Mutating a nanobody against a MoaD/ThiS family protein

A tryptophan in a loop near the C terminus was the landmark of this site on a MoaD/ThiS family protein from Syntrophotalea acetylenivorans. The site also included strands bearing hydrophobic and basic side chains, and a polar stretch of helix. All structures and binding outcomes here came from computation, not measurement.

Target sequence: MHNTPNTEVRMFGSLHTIRRKRGLDPRVEMYVLPEGISGYALAHELDLPADKIDRVFINNTACSLDELIRPGDKVAFLSPWRPI

Starting nanobody: QVQLVESGGGSVQAGGSLRLSCAASGKTSSIIAMGWFRQAPGKEREGVAALYIELGYTYYADSVKGRFTVSLDNAKNTVYLQMNSLKPEDTALYYCAAESDDPDFEPDSDDGLYWGQGTQVTVSA

This is the structural model for those sequences.
């Protein structure tokens, strides 16, 4: 049985650059279970460096990383607006 | 490719105002964030303000909150930094920067940003 992707995830700033340098798409579609996944857990699944994550946006609303992401959400991870 | 040209720098007395402009050209439809950095002599470059276009989110450094406003004119592909209540510690070279999601273009730097050449802001006591 297929798990059809239901959640779009984007990465900005240094997270975007890190994904590209790893040969990975900075925009990814994922399957999220109905009970949801925290921003922390989703970042871990994507192997994003925790120190490069400033915040998460869920459906264009700034949220803390312990907020739940649910099927159908649009997710963006932002890095700090700082020089590397 | 995206090119950024800053303008609006100059000298002003403390308490004064300046408005910086950064005009973008090239593949401007690929720009997903634009903003400002600054570097004072002998200091590290620091982020000042940014606008994340799709998200509608604006970032401000704590040192400029309430005094500086970043805004965008979509018709001109130009981001502005309105700087009010200027202080001598705001003296710096101000750089415009932009992030693009264009898969066919690689920025020159490891930070993934396009950079302008900078415009000087000098605030005298």
């Amino acid at each position: 049985m297929h798990n059809t992707p239901n959640t779009e995830v984007r990465m900005f700033g240094s997270l975007h650059t890190i994904r590209r340098k790893r040969g990975l798409d900075p925009r990814v579609e994922m399957y999220v279970l109905p009970e949801g996944i925290s921003g922390y857990a989703l970042a871990h699944e994507l192997d994003l460096p925790a120190d490069k994550i400033d915040r998460v946006f869920i459906n264009n609303t700034a949220c803390s990383l312990d907020e739940l992401i649910r099927p159908g959400d649009k997710v963006a991870f932002l890095s700090p607006w700082r020089p590397i | 490719q995206v090119q950024l040209v800053e303008s609006g720098g100059g000298s002003v007395q403390a308490g004064g105002s300046l408005r910086l402009s950064c005009a973008a050209s090239g593949k401007t439809s690929s720009i997903i964030a634009m903003g400002w950095f600054r570097q004072a002599p002998g200091k590290e470059r620091e982020g000042v303000a940014a606008l994340y276009i799709e998200l509608g989110y604006t970032y401000y450094a704590d040192s400029v909150k309430g005094r500086f406003t970043v805004s965008l004119d979509n018709a001109k592909n130009t981001v502005y930094l309105q700087m009010n209540s200027l202080k001598p510690e705001d003296t710096a070279l101000y750089y415009c920067a932009a992030e693009s999601d264009d898969p066919d273009f690689e920025p020159d730097s490891d930070d993934g940003l396009y950079w302008g050449q900078g415009t000087q802001v000098t605030v005298s006591a």

Initially, the nanobody surrounded target Trp81 with residues from its framework and its binding loops, the CDRs. Each step mutated the best design so far, called the working design, and only improvements were kept.

The first step modeled L55P, which appeared to impair binding. In CDR2, Leu55 had rested against target Phe12, Phe57, Ala76 and Leu78. The shorter proline reached only target Phe57 and Asn60, probably leaving the hydrophobic strand surface less well covered.

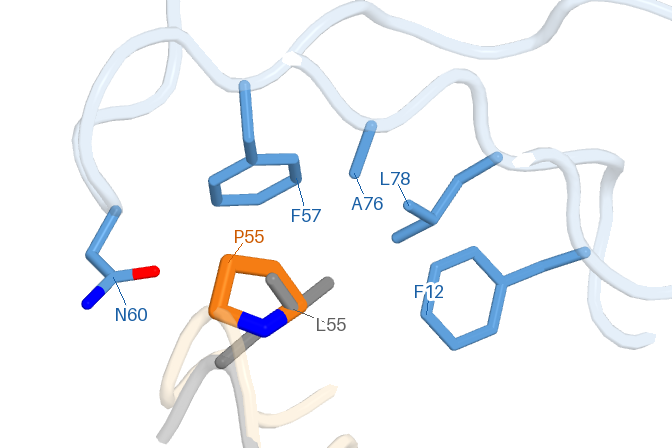
L55P is shown with the old side chain gray, the new one orange, and target Phe12, Phe57, Asn60, Ala76 and Leu78 blue. Only one of the repeated predictions is pictured each time, with dashes for its possible hydrogen bonds; the text goes by what most predictions agree on, which may be fewer bonds.

The Y52R/Y57F/D101N variant was predicted to bind far worse. The CDR2 tyrosines had covered the target's hydrophobic strands, and CDR3 Asp101 had paired with target Arg10. No reliable pose emerged, so the new contacts and the responsible mutation remained unknown.

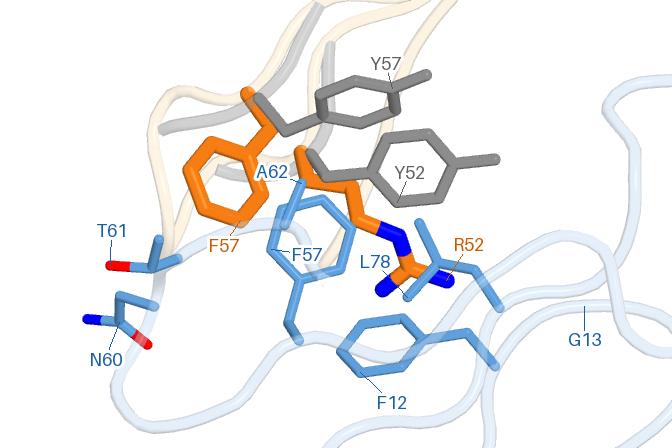
Y52R/Y57F is overlaid on the earlier pose, near target Phe12, Phe57 and Leu78.

Given I32Q/L55P/G112D, the variant was expected to surpass the working design in binding. CDR1 Gln32 still touched target Phe12, and Pro55 behaved as before. In CDR3, Gly112 had only grazed target Thr17, whereas aspartate hydrogen-bonded to it, lay against target His16 and formed a salt bridge with Arg20. Binder Glu54 also gained a bridge to target Lys74. These additions plausibly outweighed the proline's cost, and all three mutations were carried forward.

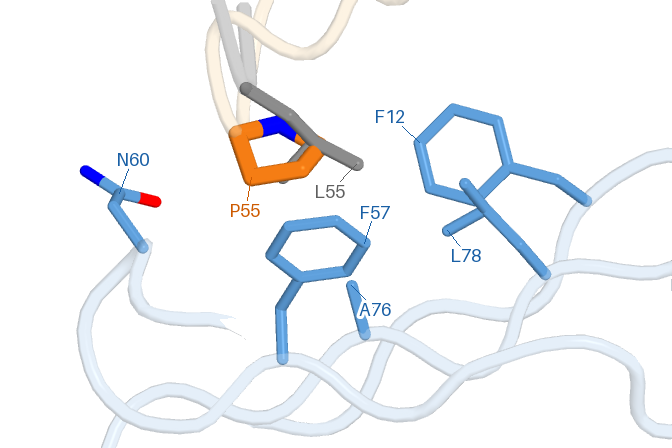
L55P appears beside target Phe12, Phe57, Asn60, Ala76 and Leu78.

The model suggested that E54G/P55F/Y57I left affinity much lower. Binder Phe55 made broad contact, including with target Phe12 and Ala76. However, Gly54 gave up the salt bridges to target Arg10 and Lys74, and Ile57 lost target Arg55 and Leu78. The new ring apparently could not compensate.

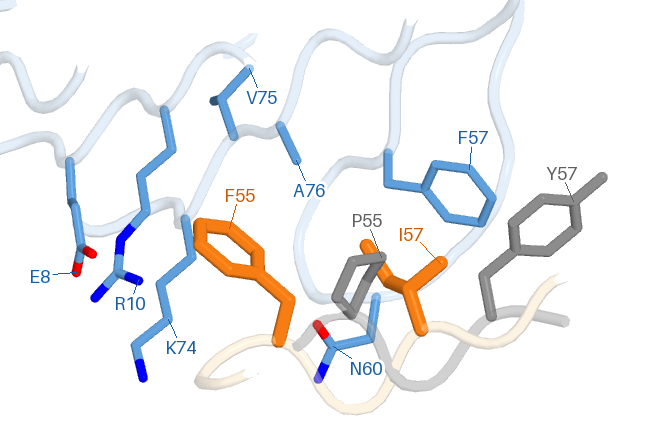
P55F/Y57I is drawn with target Arg10, Phe57, Asn60, Lys74 and Ala76.

What D112G did to predicted binding was weaken it greatly. Restoring glycine removed this position's hold on target His16, Thr17 and Arg20, and new contacts elsewhere, including a bridge from binder Glu106 to Arg20, did not rescue it. This reversion isolated Asp112 as an important part of the working design.

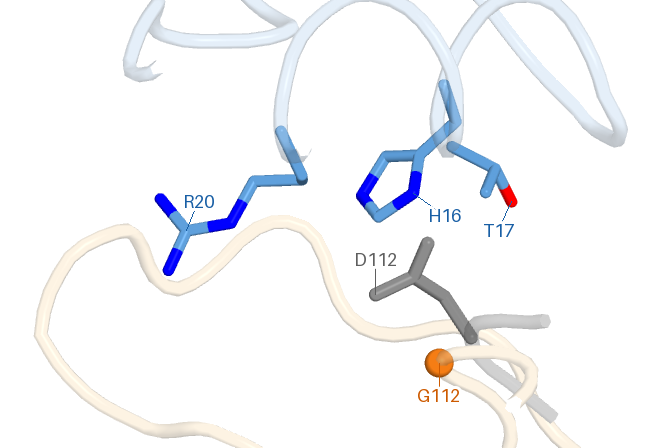
D112G is shown with target His16, Thr17 and Arg20.

Against the working design, the modeled binding of Y52F was judged better. The CDR2 ring kept target Phe12 and Leu78 and now also met Trp81. Binder Pro55 gained target Ala76 and Leu78, and binder Asp101 bridged to target Arg10. Shedding the hydroxyl probably let the ring settle among nonpolar neighbors. Phe52 joined the working design.

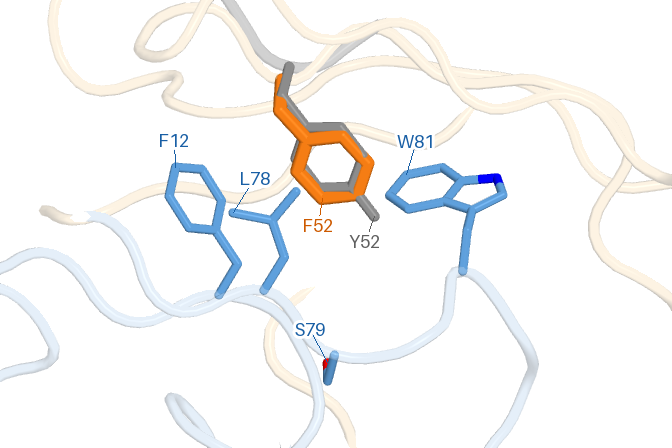
Y52F appears among target Phe12, Leu78, Ser79 and Trp81.

When G35A was modeled, it appeared to impair binding severely. CDR1 Gly35 had brushed target Trp81, while alanine made no lasting contact. Framework Trp36 lost its backbone hydrogen bond to Trp81, and binder Phe37 and Arg45 lost target Arg82 and Pro83, respectively. Even a methyl group seemed enough to displace the target loop.

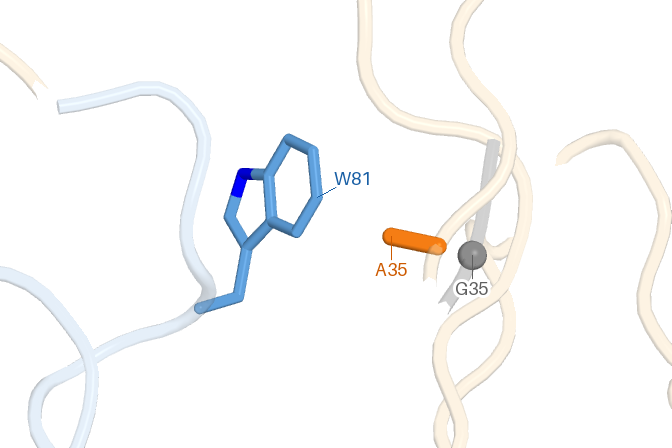
G35A is drawn beside target Trp81.

The Q32Y variant bound far worse in the prediction. Binder Gln32 had hydrogen-bonded to the backbone of target Met11. Tyrosine bonded to the backbone of target Gly13 instead, keeping Phe12 and adding His16. Meanwhile, binder Ala33 and Pro55 lost hydrophobic contacts, suggesting that the larger ring shifted its neighbors.

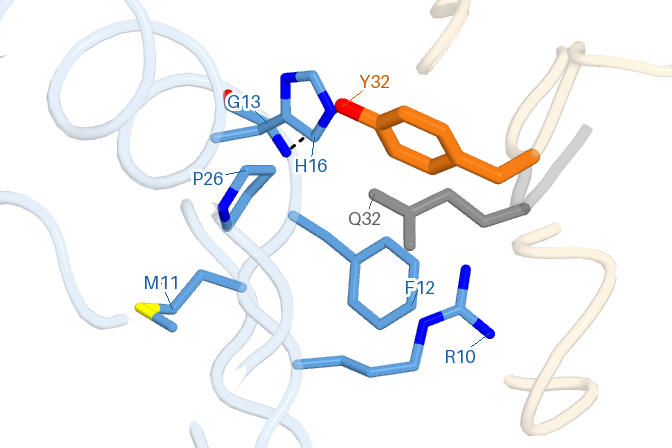
Q32Y is shown with target Met11, Phe12, Gly13 and His16.

With Y57W, binding was expected to fall far short of the working design. Tryptophan still lay against target Arg55, Phe57 and Leu78, but lacked tyrosine's hydrogen bond to Arg55. Binder Glu99 also lost its bond to target His16. Tyrosine's size and hydroxyl probably both suited this spot.

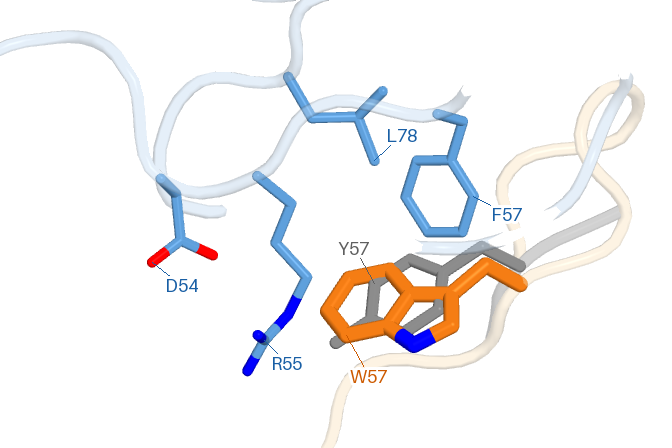
Y57W appears beside target Asp54, Arg55, Phe57 and Leu78.

The model suggested that E54V/Y57L/D112E left affinity far lower than before. The original side chains had supplied salt bridges to target Arg10, Lys74 and Arg20 and a hydrogen bond to Arg55. The variant could not be placed with confidence, so its contacts offered no explanation.

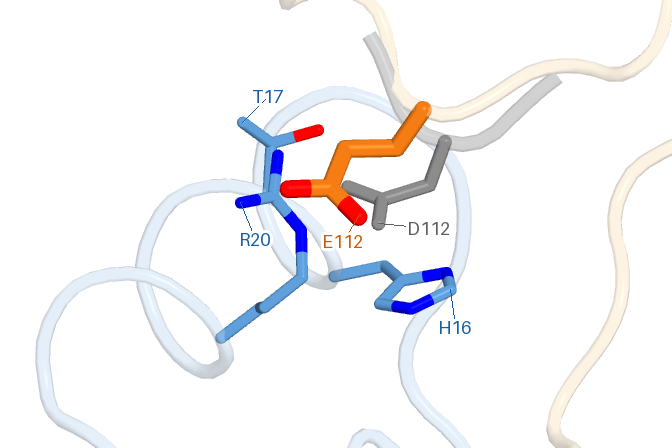
D112E is superimposed on the earlier pose, with target His16, Thr17 and Arg20.

The predicted effect of G35F was to weaken binding sharply. Where glycine had sat near target Trp81, phenylalanine only skimmed Pro80 and Arg82. Binder Trp36 and Phe37 both lost their hold on Trp81. As with alanine, the likely problem was lack of room.

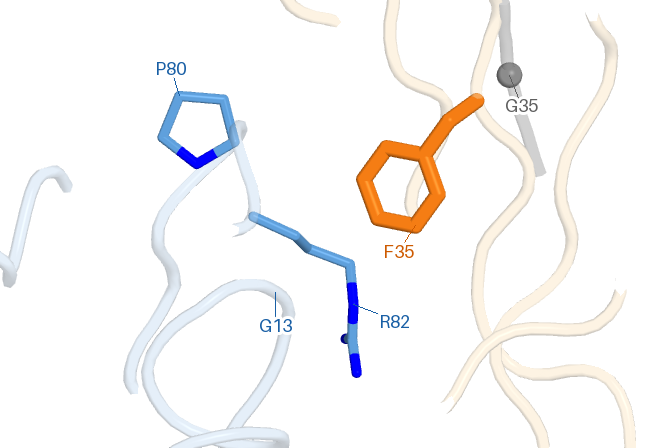
G35F is shown with target Gly13, Pro80 and Arg82, the old binder overlaid on the new pose.

Compared with the working design, Y57L/Y59F/D110E was judged far worse in computed binding. Binder Tyr57 had bonded to target Arg55, Tyr59 had flanked target Trp81, and Asp110 had made only glancing contacts. Leucine could not supply that hydrogen bond, but without a trustworthy pose the cause stayed uncertain.

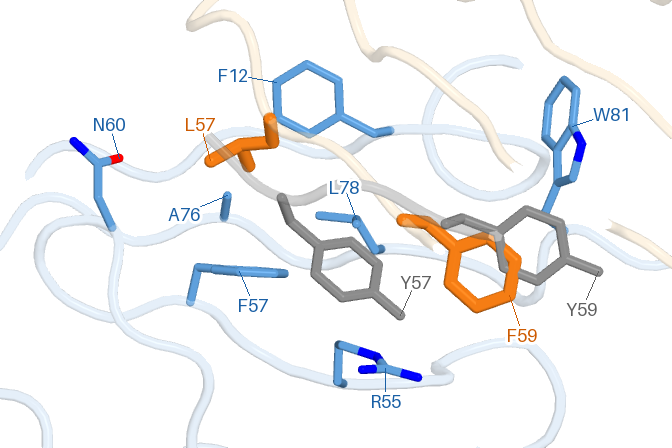
Y57L/Y59F is drawn with target Arg55, Phe57, Leu78 and Trp81.

Given S100N/D101V/D112S, binding was expected to trail the working design badly. In CDR3, Asn100 found no stable partner, and Val101 traded salt bridges with target Arg10 and Arg27 for contact with His16. Binder Ser112 kept the bond to target Thr17 but lost the Arg20 bridge. Removing acids opposite arginines was the probable cost.

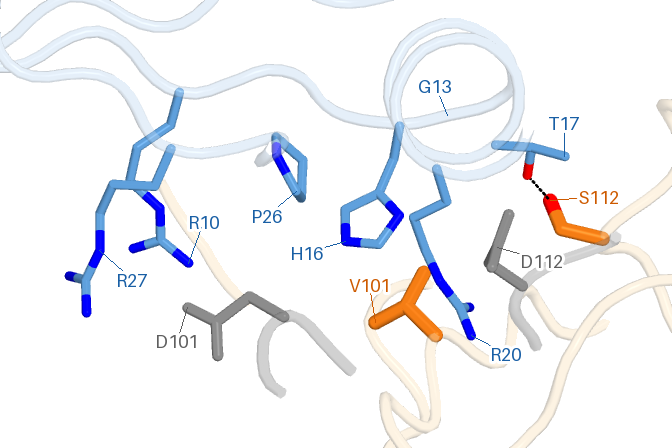
D101V/D112S appears with target Arg10, His16, Thr17, Arg20 and Arg27.

According to the model, D101N/P103A/D111S left affinity much lower. Neutral Asn101 lost the bridges to target Arg10 and Arg27, Ala103 lost a faint contact with target Asp25, and Ser111 no longer leaned on target Ile84. This again pointed to charge at binder position 101, though no step changed it alone.

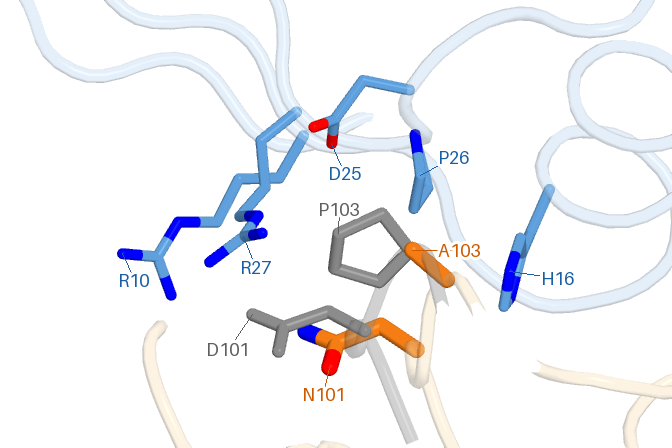
D101N/P103A is shown near target Arg10, His16, Asp25 and Arg27.

What E99N did to modeled binding was weaken it drastically. CDR3 Glu99 had lain against target Phe12 while hydrogen-bonding to His16 and the Gly13 backbone. Asparagine merely touched Gly13, and binder Gln32, Ala33 and Glu54 lost contacts too. Glutamate's reach, its charge, or both seemed to matter.

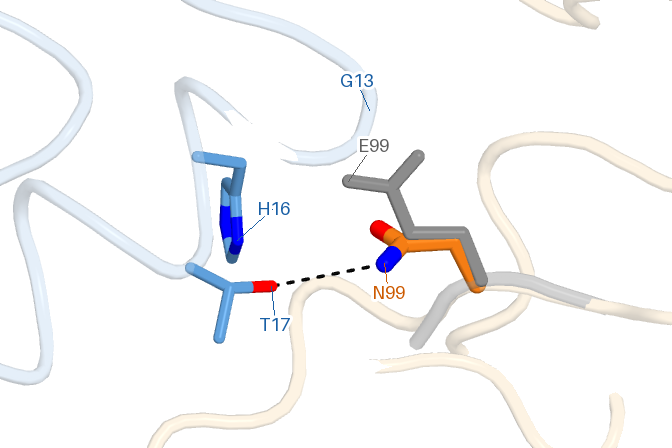
E99N is drawn with target Gly13, His16 and Thr17, the old binder superimposed on the new pose.

The Y57N/P107L/D111T variant was rated far below the working design in predicted binding. Binder Asn57 retained only target Phe57, Leu107 lost proline's contact with target Arg20, and Thr111 scarcely reached target Ile84. Strand, helix and loop contacts all suffered, so no single mutation could be blamed.

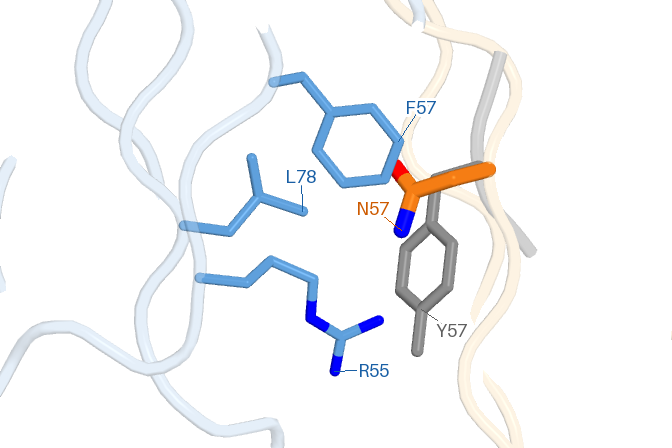
Y57N appears beside target Arg55, Phe57 and Leu78.

Modeled together, A97I/D110N/D111L appeared to impair binding greatly. In CDR3, Ile97 still touched target Trp81, Asn110 remained peripheral, and Leu111 kept target Ile84 while adding a backbone hydrogen bond to Thr17. Yet binder Trp36 lost its bond to Trp81, and binder Phe37 lost target Arg82. Extra bulk beside the tryptophan may have disturbed the loop, though this was not isolated.

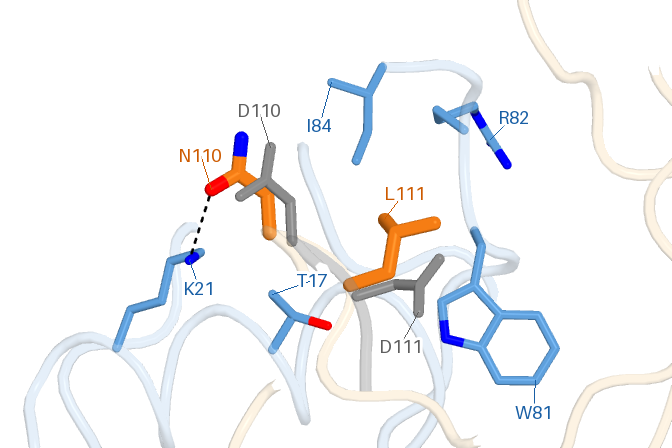
D110N/D111L is shown with target Thr17, Lys21, Trp81, Arg82 and Ile84.

The best design overall carried I32Q/Y52F/L55P/G112D. It had a confidently modeled interface and was predicted to bind far better than the starting nanobody.

Final sequence: QVQLVESGGGSVQAGGSLRLSCAASGKTSSIQAMGWFRQAPGKEREGVAALFIEPGYTYYADSVKGRFTVSLDNAKNTVYLQMNSLKPEDTALYYCAAESDDPDFEPDSDDDLYWGQGTQVTVSA

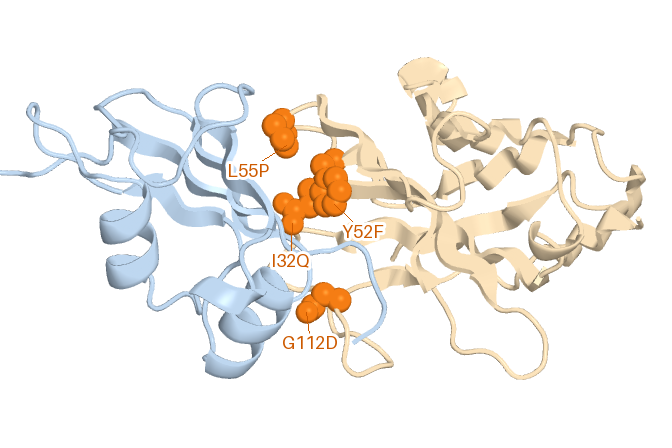
The whole complex shows the target in pale blue and the binder in pale orange, with the I32Q/Y52F/L55P/G112D side chains as orange spheres.

The predictions favored a binder that left room for target Trp81, with glycine at position 35 and a lining of Phe37, Ala50, Tyr59, Ala97 and Leu113. Over the target's hydrophobic strands, they preferred phenylalanine to tyrosine at binder position 52, but a hydrogen-bonding tyrosine at 57. Binder Gln32 and Pro55 were retained without separate evidence that they beat the starting residues, and proline alone was unfavorable.

Around this core, the predictions favored acids on the binder. The clearest cases were Asp112 facing target Thr17 and Arg20, and Glu99 reaching target Gly13 and His16. Support for binder Glu54 and Asp101, opposite the basic strand residues, came only from combined mutations. The changes to avoid were neutralizing these acids, replacing Tyr57, placing a bulky ring at position 32, and adding a side chain at position 35.